Fitting a nanobody to a patch of glycines, leucines and charges

A surface that mixes greasy and charged groups asks two things of a binder: cover the hydrocarbon closely, and leave the charges with water or a partner. This site, on a DUF86 domain-containing protein from Acetobacteraceae, posed that problem. Its helices carried leucines and a tryptophan among arginines and a glutamate, a neighboring loop added an aspartate, and glycines left stretches of backbone exposed.

The target sequence: MGRRGTRERLEDIRAAAEDALAFAGELDEAAFAVLAETDRRTYRALKNALAEIGEAVKLLPPDLLGRHPGVDWRGWAGLRDLVSHQYFSLELPRLRPAVADELPFLLAAVRAELGDATHEA

The starting nanobody: QVQLVETGGGLVQPGGSLRLSCAASGFNIHDRDMGWARQVPGKGLEWVSYIKTFYNIEYQDSVKGRFTISRDNAKSTVYLQMNSLKPEDTAVYYCATSEPSDDDDIEPDSWGQGTQVTVSS

Folding the sequences together gives this model.
């Protein structure tokens, strides 16, 4: 892992968050809970996207984090460790809120820091 | 200064529901561990639930499946949804907060003034 600027880290988070939404954002609770068994390819892609978010968030500067108190930065920073857990597939239901509820707050903060003002409101 | 104000208590029949709210000020609720404790008559203070991140949430065994903790940072509020209430749930409920910890507990340094919940036929 090379040294990277804050902008590159924000771009990585945006891409991984958009991927996570694309992979699993439309799944209901039941489908999400069994994803590791029913669609292993999407499960692995989602797991990797969440790990990438966690890794990049750990490296963001504290003043950036403080500008966005609506984001659970501690939760996002811990995802790399959580997804590395040897029984992670059993913890998958605990992460449904990441995809359903928390990614919009993360994306809004990241897009604001990148200067990607949008009309998606 | 850290302030916590609980609302939503009241008198309810067994089997009923209540939603407690804890309005927090003076800090970002995502930067701290948040929780609920209750003072049961004759039993002293006992923890009920805590939330540390969107995936690190725990409950006392006696309320598991009946109570749900959540938070809304935009409103600076922590909630405790209490369903299937029993007379044993009668208590003064306190919102509490502490410095973040990865431990399987919460050691509060600040408390609200409490809200009474009475479950009686």
């Amino acid at each position: 892992m090379g040294r990277r600027g804050t902008r590159e880290r924000l771009e990585d988070i945006r891409a991984a968050a958009e991927d996570a939404l694309a992979f699993a954002g439309e799944l209901d609770e039941a489908a999400f809970a069994v994803l590791a068994e029913t669609d292993r390819r999407t499960y692995r892609a989602l797991k990797n996207a969440l790990a990438e978010i966690g890794e990049a968030v750990k490296l963001l500067p504290p003043d950036l984090l403080g500008r966005h108190p609506g984001v659970d930065w501690r939760g996002w920073a811990g995802l790399r460790d959580l997804v590395s857990h040897q029984y992670f597939s059993l913890e998958l239901p605990r992460l449904r809120p990441a995809v359903a509820d928390e990614l919009p707050f993360l994306l809004a903060a990241v897009r604001a820091e990148l200067g990607d003002a949008t009309h998606e409101a | 200064q850290v302030q916590l104000v609980e609302t939503g208590g009241g008198l309810v029949q067994p089997g009923g529901s209540l939603r407690l709210s804890c309005a927090a000020s003076g800090f970002n609720i995502h930067d701290r561990d948040m929780g609920w404790a209750r003072q049961v008559p004759g039993k002293g203070l006992e923890w009920v639930s805590y939330i540390k991140t969107f995936y690190n949430i725990e409950y006392q065994d006696s309320v598991k499946g009946r109570f749900t903790i959540s938070r809304d940072n935009a409103k600076s509020t922590v909630y405790l949804q209490m369903n299937s209430l029993k007379p044993e749930d009668t208590a003064v409920y306190y919102c509490a907060t502490s410095e973040p910890s990865d431990d399987d507990d919460i050691e509060p340094d600040s408390w609200g003034q409490g809200t009474q919940v009475t479950v009686s036929s």

Every structure and outcome here is a computed prediction, with no binding measurements behind it. Residues are numbered sequentially along each chain, without an antibody numbering scheme.

In the starting model, the nanobody's CDR1 lay along the target loop from P69 to D72, and CDR2 reached onto the helices. Binder residues D33 and D102 formed salt bridges with target R74, while framework residue R71 paired with target D72. A script chose the mutations, and each step was built on and compared with the best design so far, the incumbent.

The first step was F54I in CDR2. The phenylalanine rested against target D72, G75, W76, A98 and E102, and its backbone hydrogen-bonded to D72. The mutation was predicted to diminish binding sharply. Isoleucine kept the hydrogen bond and still reached A98 and E102, but lost G75 and W76. A shorter side chain that branches near the backbone probably could not cover the surface as a flat ring did.

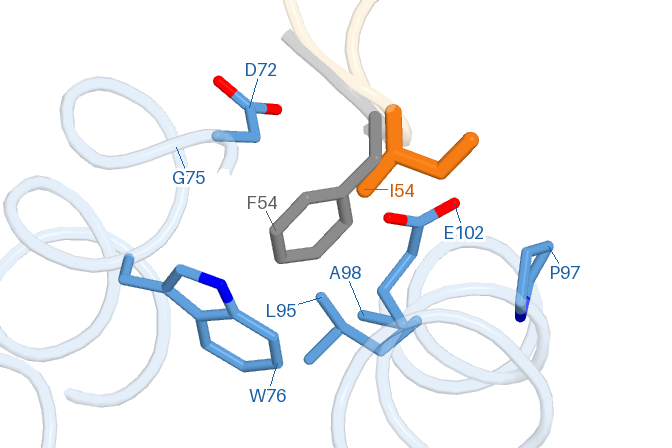
F54I near target D72, G75, W76, A98 and E102, with the old side chain in gray, the new one in orange and target residues in blue. Each close-up shows one of several predicted models, with close polar atoms joined by dashes; some don't hold up in repeat predictions, and the text doesn't count them.

Next, F54W+D102E enlarged that ring and lengthened the CDR3 acid that paired with target R74. The calculation disfavored the pair. Tryptophan kept the phenylalanine's contacts and added target L79, and glutamate preserved the salt bridge, but binder H30 slipped off target G70. The bigger ring may have nudged the neighboring loop, although the cost could have come from either mutation.

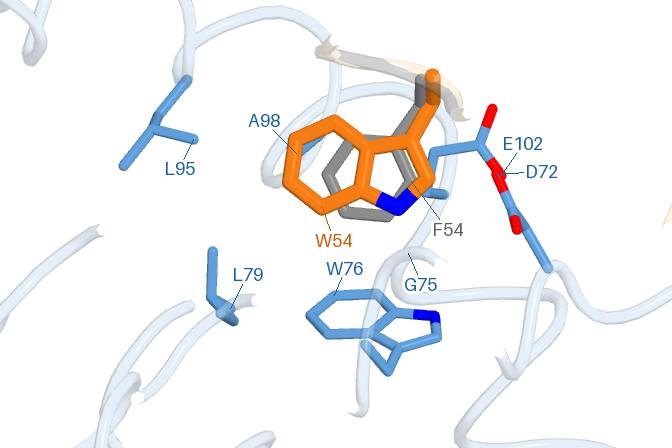
F54W among target D72, G75, W76, L79, A98 and E102.

H30Y changed the CDR1 histidine that lay over target G70, V71 and D72. It was predicted to boost binding, and this design became the incumbent. Tyrosine touched the same residues, while binder N73 lost its contact with G70, so the contacts offered no clear explanation. A larger ring may simply have covered this stretch of loop better.

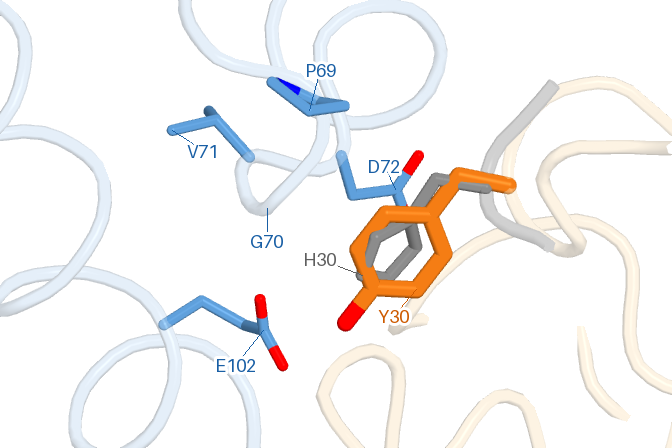
H30Y beside the target loop from P69 to D72.

F54P followed, replacing a ring that in the new incumbent also touched target V99. The calculation strongly disfavored it, and no reliable bound arrangement emerged. Proline lacks both an aromatic face and a backbone NH, and it restricts loop shape, any of which could have mattered.

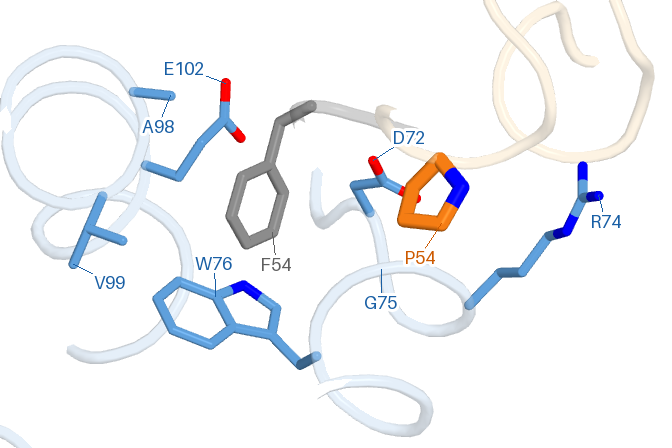
F54P laid onto the incumbent's pose, near target D72, G75, W76 and A98.

D33Y+T53I altered two neighbors of target R74: the CDR1 aspartate that formed a salt bridge with it, and the CDR2 threonine that sat against it and G75. Predicted binding fell steeply, and the variant could not be placed on the target with confidence. Removing a countercharge while adding bulk around the arginine was a plausible cause, but the two effects could not be separated.

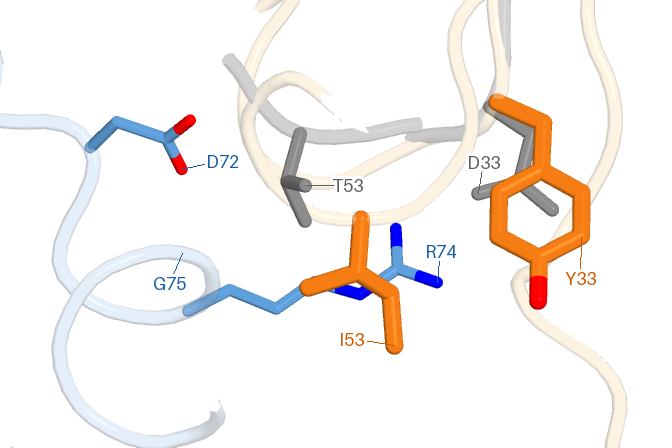
D33Y+T53I laid onto the incumbent's pose, with target D72, R74 and G75.

In R32M+P100A, the original residues, in CDR1 and CDR3 respectively, only grazed target R74. This combination was heavily disfavored. Methionine remained marginal and alanine settled against R74, but binder N28 lost a hydrogen bond to the backbone of target P69, and Y30 came away from G70 and V71. Those losses suggested a shift in CDR1, perhaps because one of the replaced residues had helped position it.

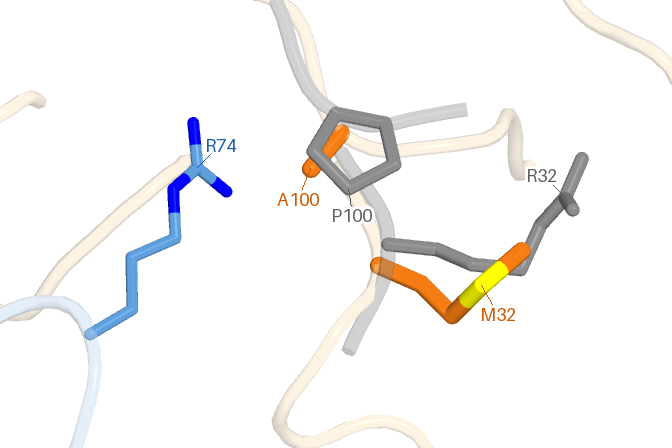
R32M+P100A near target R74.

F54Y added a hydroxyl to the ring that sat against target G75, W76 and A98. The mutation was predicted to diminish binding severely, leaving no trustworthy model of the complex. One possible reading was that the tip of the ring lay where a polar group could find neither room nor a hydrogen-bonding partner.

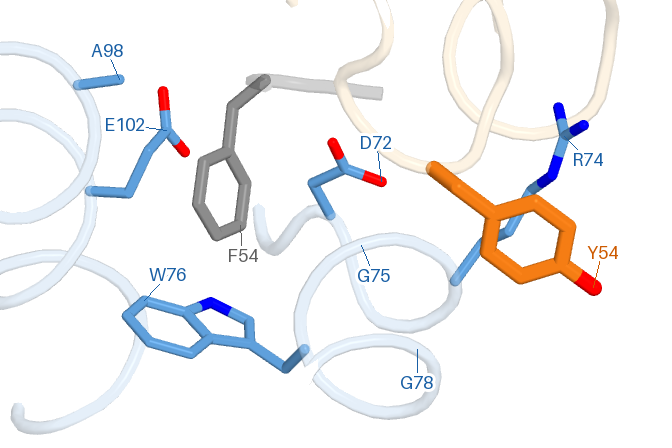
F54Y laid onto the incumbent's pose, near target D72, G75, W76, A98 and E102.

F54L put a branched hydrocarbon in place of the same ring, whose contacts extended from target D72 to V99 and E102. The calculation disfavored it by a wide margin. Leucine held on to D72, G75, W76 and A98 but lost V99 and E102, and binder Y30 picked up a hydrogen bond to E102. Isoleucine and leucine had each covered only part of the patch, suggesting that shape mattered as well as hydrophobicity.

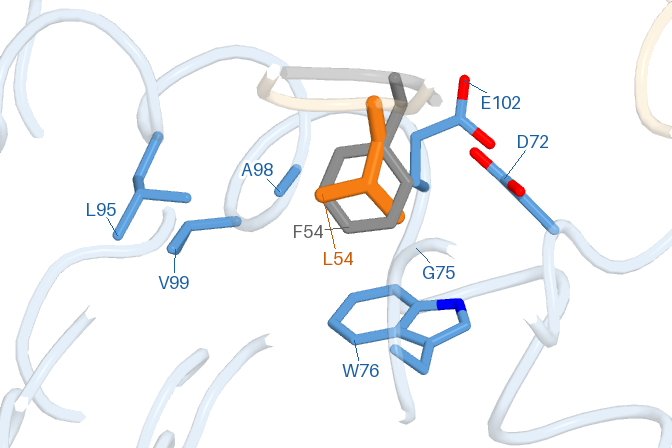
F54L with target D72, G75, W76, A98, V99 and E102.

Y55F removed the hydroxyl from the adjacent CDR2 tyrosine, which touched target G75, L79, L82 and L95 and hydrogen-bonded to the G75 backbone. Predicted binding was essentially unchanged, so the incumbent stayed. Phenylalanine gave up the hydrogen bond, kept the packing and added G78. The ring's contact with the leucines apparently mattered more than the hydroxyl, whose bond may only have repaid the cost of leaving water.

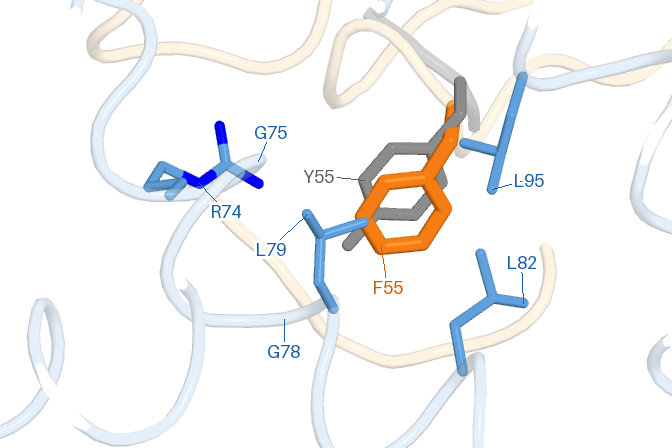
Y55F against target G75, G78, L79, L82 and L95.

T53H brought a ring to the spot where threonine met target R74 and G75. It was predicted to diminish binding. Histidine kept both contacts, binder N28 packed against target P69, and Y55 gained a hydrogen bond to the backbone of target G78. However, binder K52 now sat close to R74, and repulsion between those positive charges may have outweighed the gains.

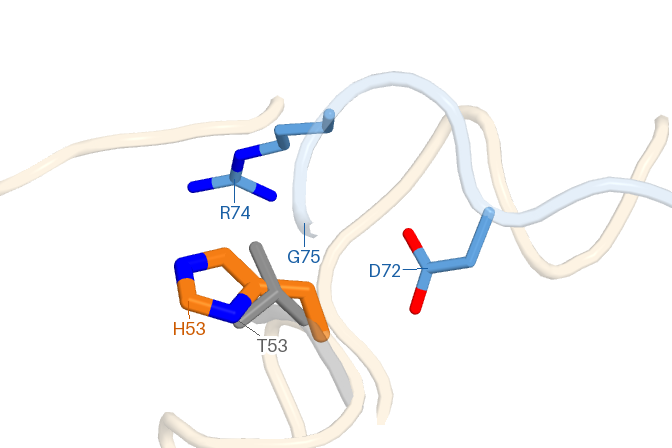
T53H next to target D72, R74 and G75.

Y30G+F54Y stripped away the side chain covering target G70 to D72 and again added a hydroxyl to the ring beside target W76. The calculation strongly disfavored the result and found no dependable binding mode. Since F54Y had done the same alone, this step said little about glycine at position 30.

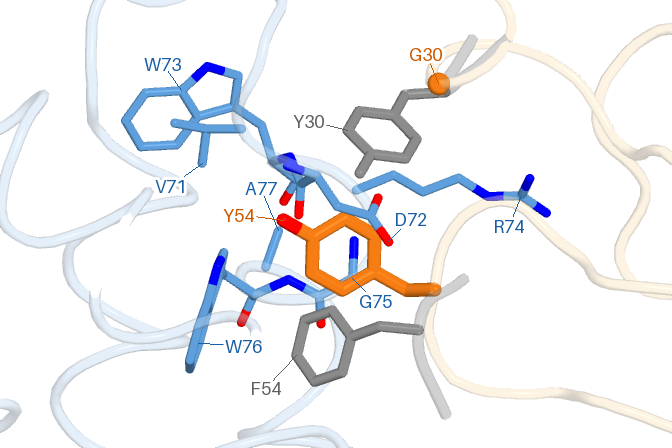
Y30G+F54Y laid onto the incumbent's pose, along target residues V71 to A77.

R32Y+D33L replaced adjacent CDR1 charges, the arginine that brushed target R74 and the aspartate that paired with it. A large drop in binding was predicted. Neither new residue made lasting contact with the target, and the backbones of binder K52 and S101 lost their hydrogen bonds to R74. New contacts from binder Y30 to target E102 and from binder N73 to target G70 did not compensate. Leaving R74 with fewer polar partners was a likely cause, though neither mutation was tested alone.

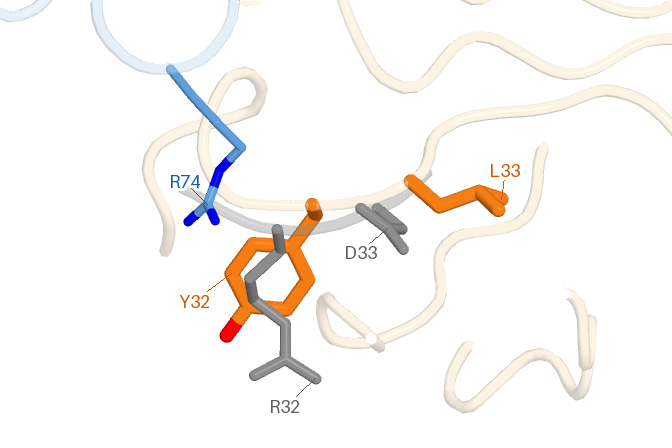
R32Y+D33L near target R74.

Y55W+S101Q changed the tyrosine on target L79, L82 and L95, along with a CDR3 serine whose backbone hydrogen-bonded to target R74. The pair was favored by the calculation and became the incumbent. Tryptophan retained the leucine contacts and a hydrogen bond to the G75 backbone, added packing against target G78 and R94, and bonded to R94 through its own backbone. Glutamine had no persistent target contact. The broader ring was an appealing explanation, but without either single mutant the gain belonged to the pair.

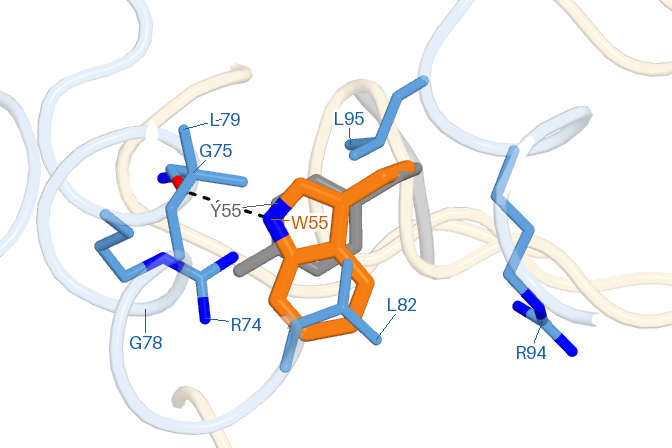
Y55W with target G75, G78, L79, L82, R94 and L95.

D31N neutralized a CDR1 aspartate that was only just in reach of target R74. The calculation disfavored it. Asparagine made no steady contact, and binder N28 lost its hydrogen bond to the target P69 backbone, although binder N73 regained target G70 and the Q101 backbone bonded to R74. The aspartate may have attracted the arginine from a distance or helped shape CDR1.

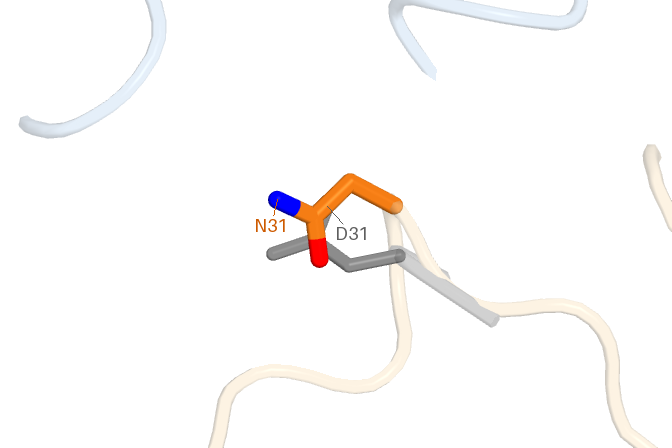
D31N, with no target residue close enough to be drawn.

Y30A+F54V shrank two aromatic residues. The tyrosine covered target G70 to D72 and now bonded to R74 through its backbone, while the phenylalanine spanned target D72, G75, W76, A98 and E102. The pair was predicted to diminish binding greatly, and no convincing complex was obtained. Lost packing was the likely reason, though the earlier results at position 54 suggested that valine alone might have been enough.

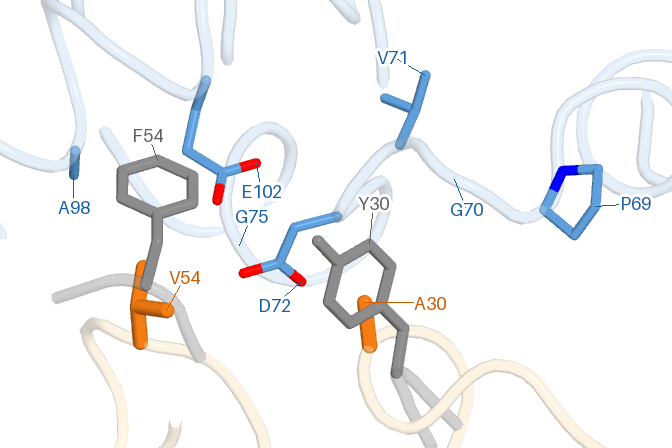
Y30A+F54V near target G70, V71, D72, G75, A98 and E102.

P100D placed an acid where the CDR3 proline leaned on target R74. The calculation registered no real difference, and the incumbent was kept. Aspartate formed no stable contact with the target, so a nearby opposite charge had not produced a salt bridge. The proline's contact seemed to contribute little.

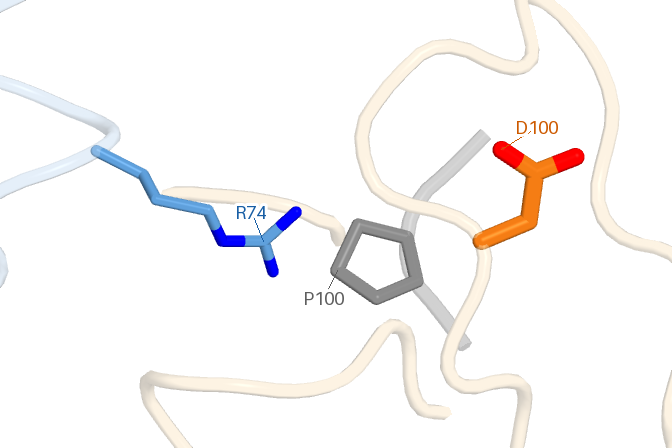
P100D near target R74.

The best design overall carried H30Y+Y55W+S101Q. It was predicted to bind better than the starting nanobody, with a confidently modelled interface.

Its sequence: QVQLVETGGGLVQPGGSLRLSCAASGFNIYDRDMGWARQVPGKGLEWVSYIKTFWNIEYQDSVKGRFTISRDNAKSTVYLQMNSLKPEDTAVYYCATSEPQDDDDIEPDSWGQGTQVTVSS

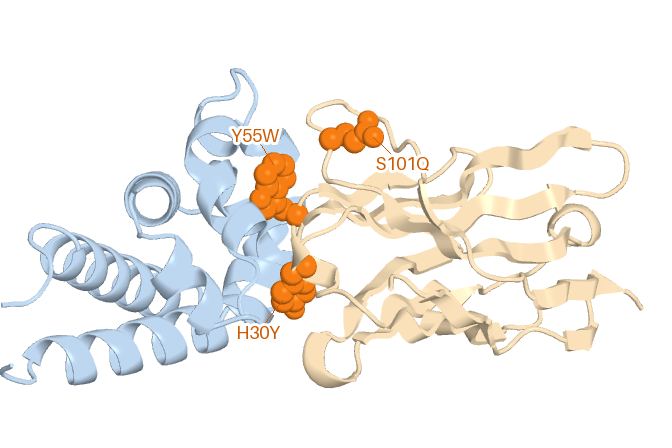
The final complex, with the target in pale blue, the binder in pale orange and side chains that differ from the start as orange spheres.

Taken together, the predictions favored an interface built on aromatic residues at binder positions 30, 54 and 55. Position 54, against target G75, W76 and A98, was the most demanding: every design that replaced phenylalanine fared worse, whether the substitute was aliphatic, proline, tyrosine or, alongside D102E, tryptophan. Position 55, on target L79, L82 and L95, was more accommodating, with phenylalanine matching tyrosine and tryptophan favored together with S101Q. At position 30, tyrosine was preferred to histidine over the target loop.

Around those rings, the predictions favored keeping polar partners for the target's charges. In the final model, binder D33 paired with target R74, binder R71 with target D72, and binder E58 with target R94, although the latter two binder residues were never varied. R74 also bonded to the binder backbone at positions 30, 32 and 52. The changes to avoid, by these calculations, were neutralizing D31, putting bulkier residues at position 53, and swapping R32 or D33 for uncharged, greasier side chains, with the caveat that those last swaps were only tested in combinations.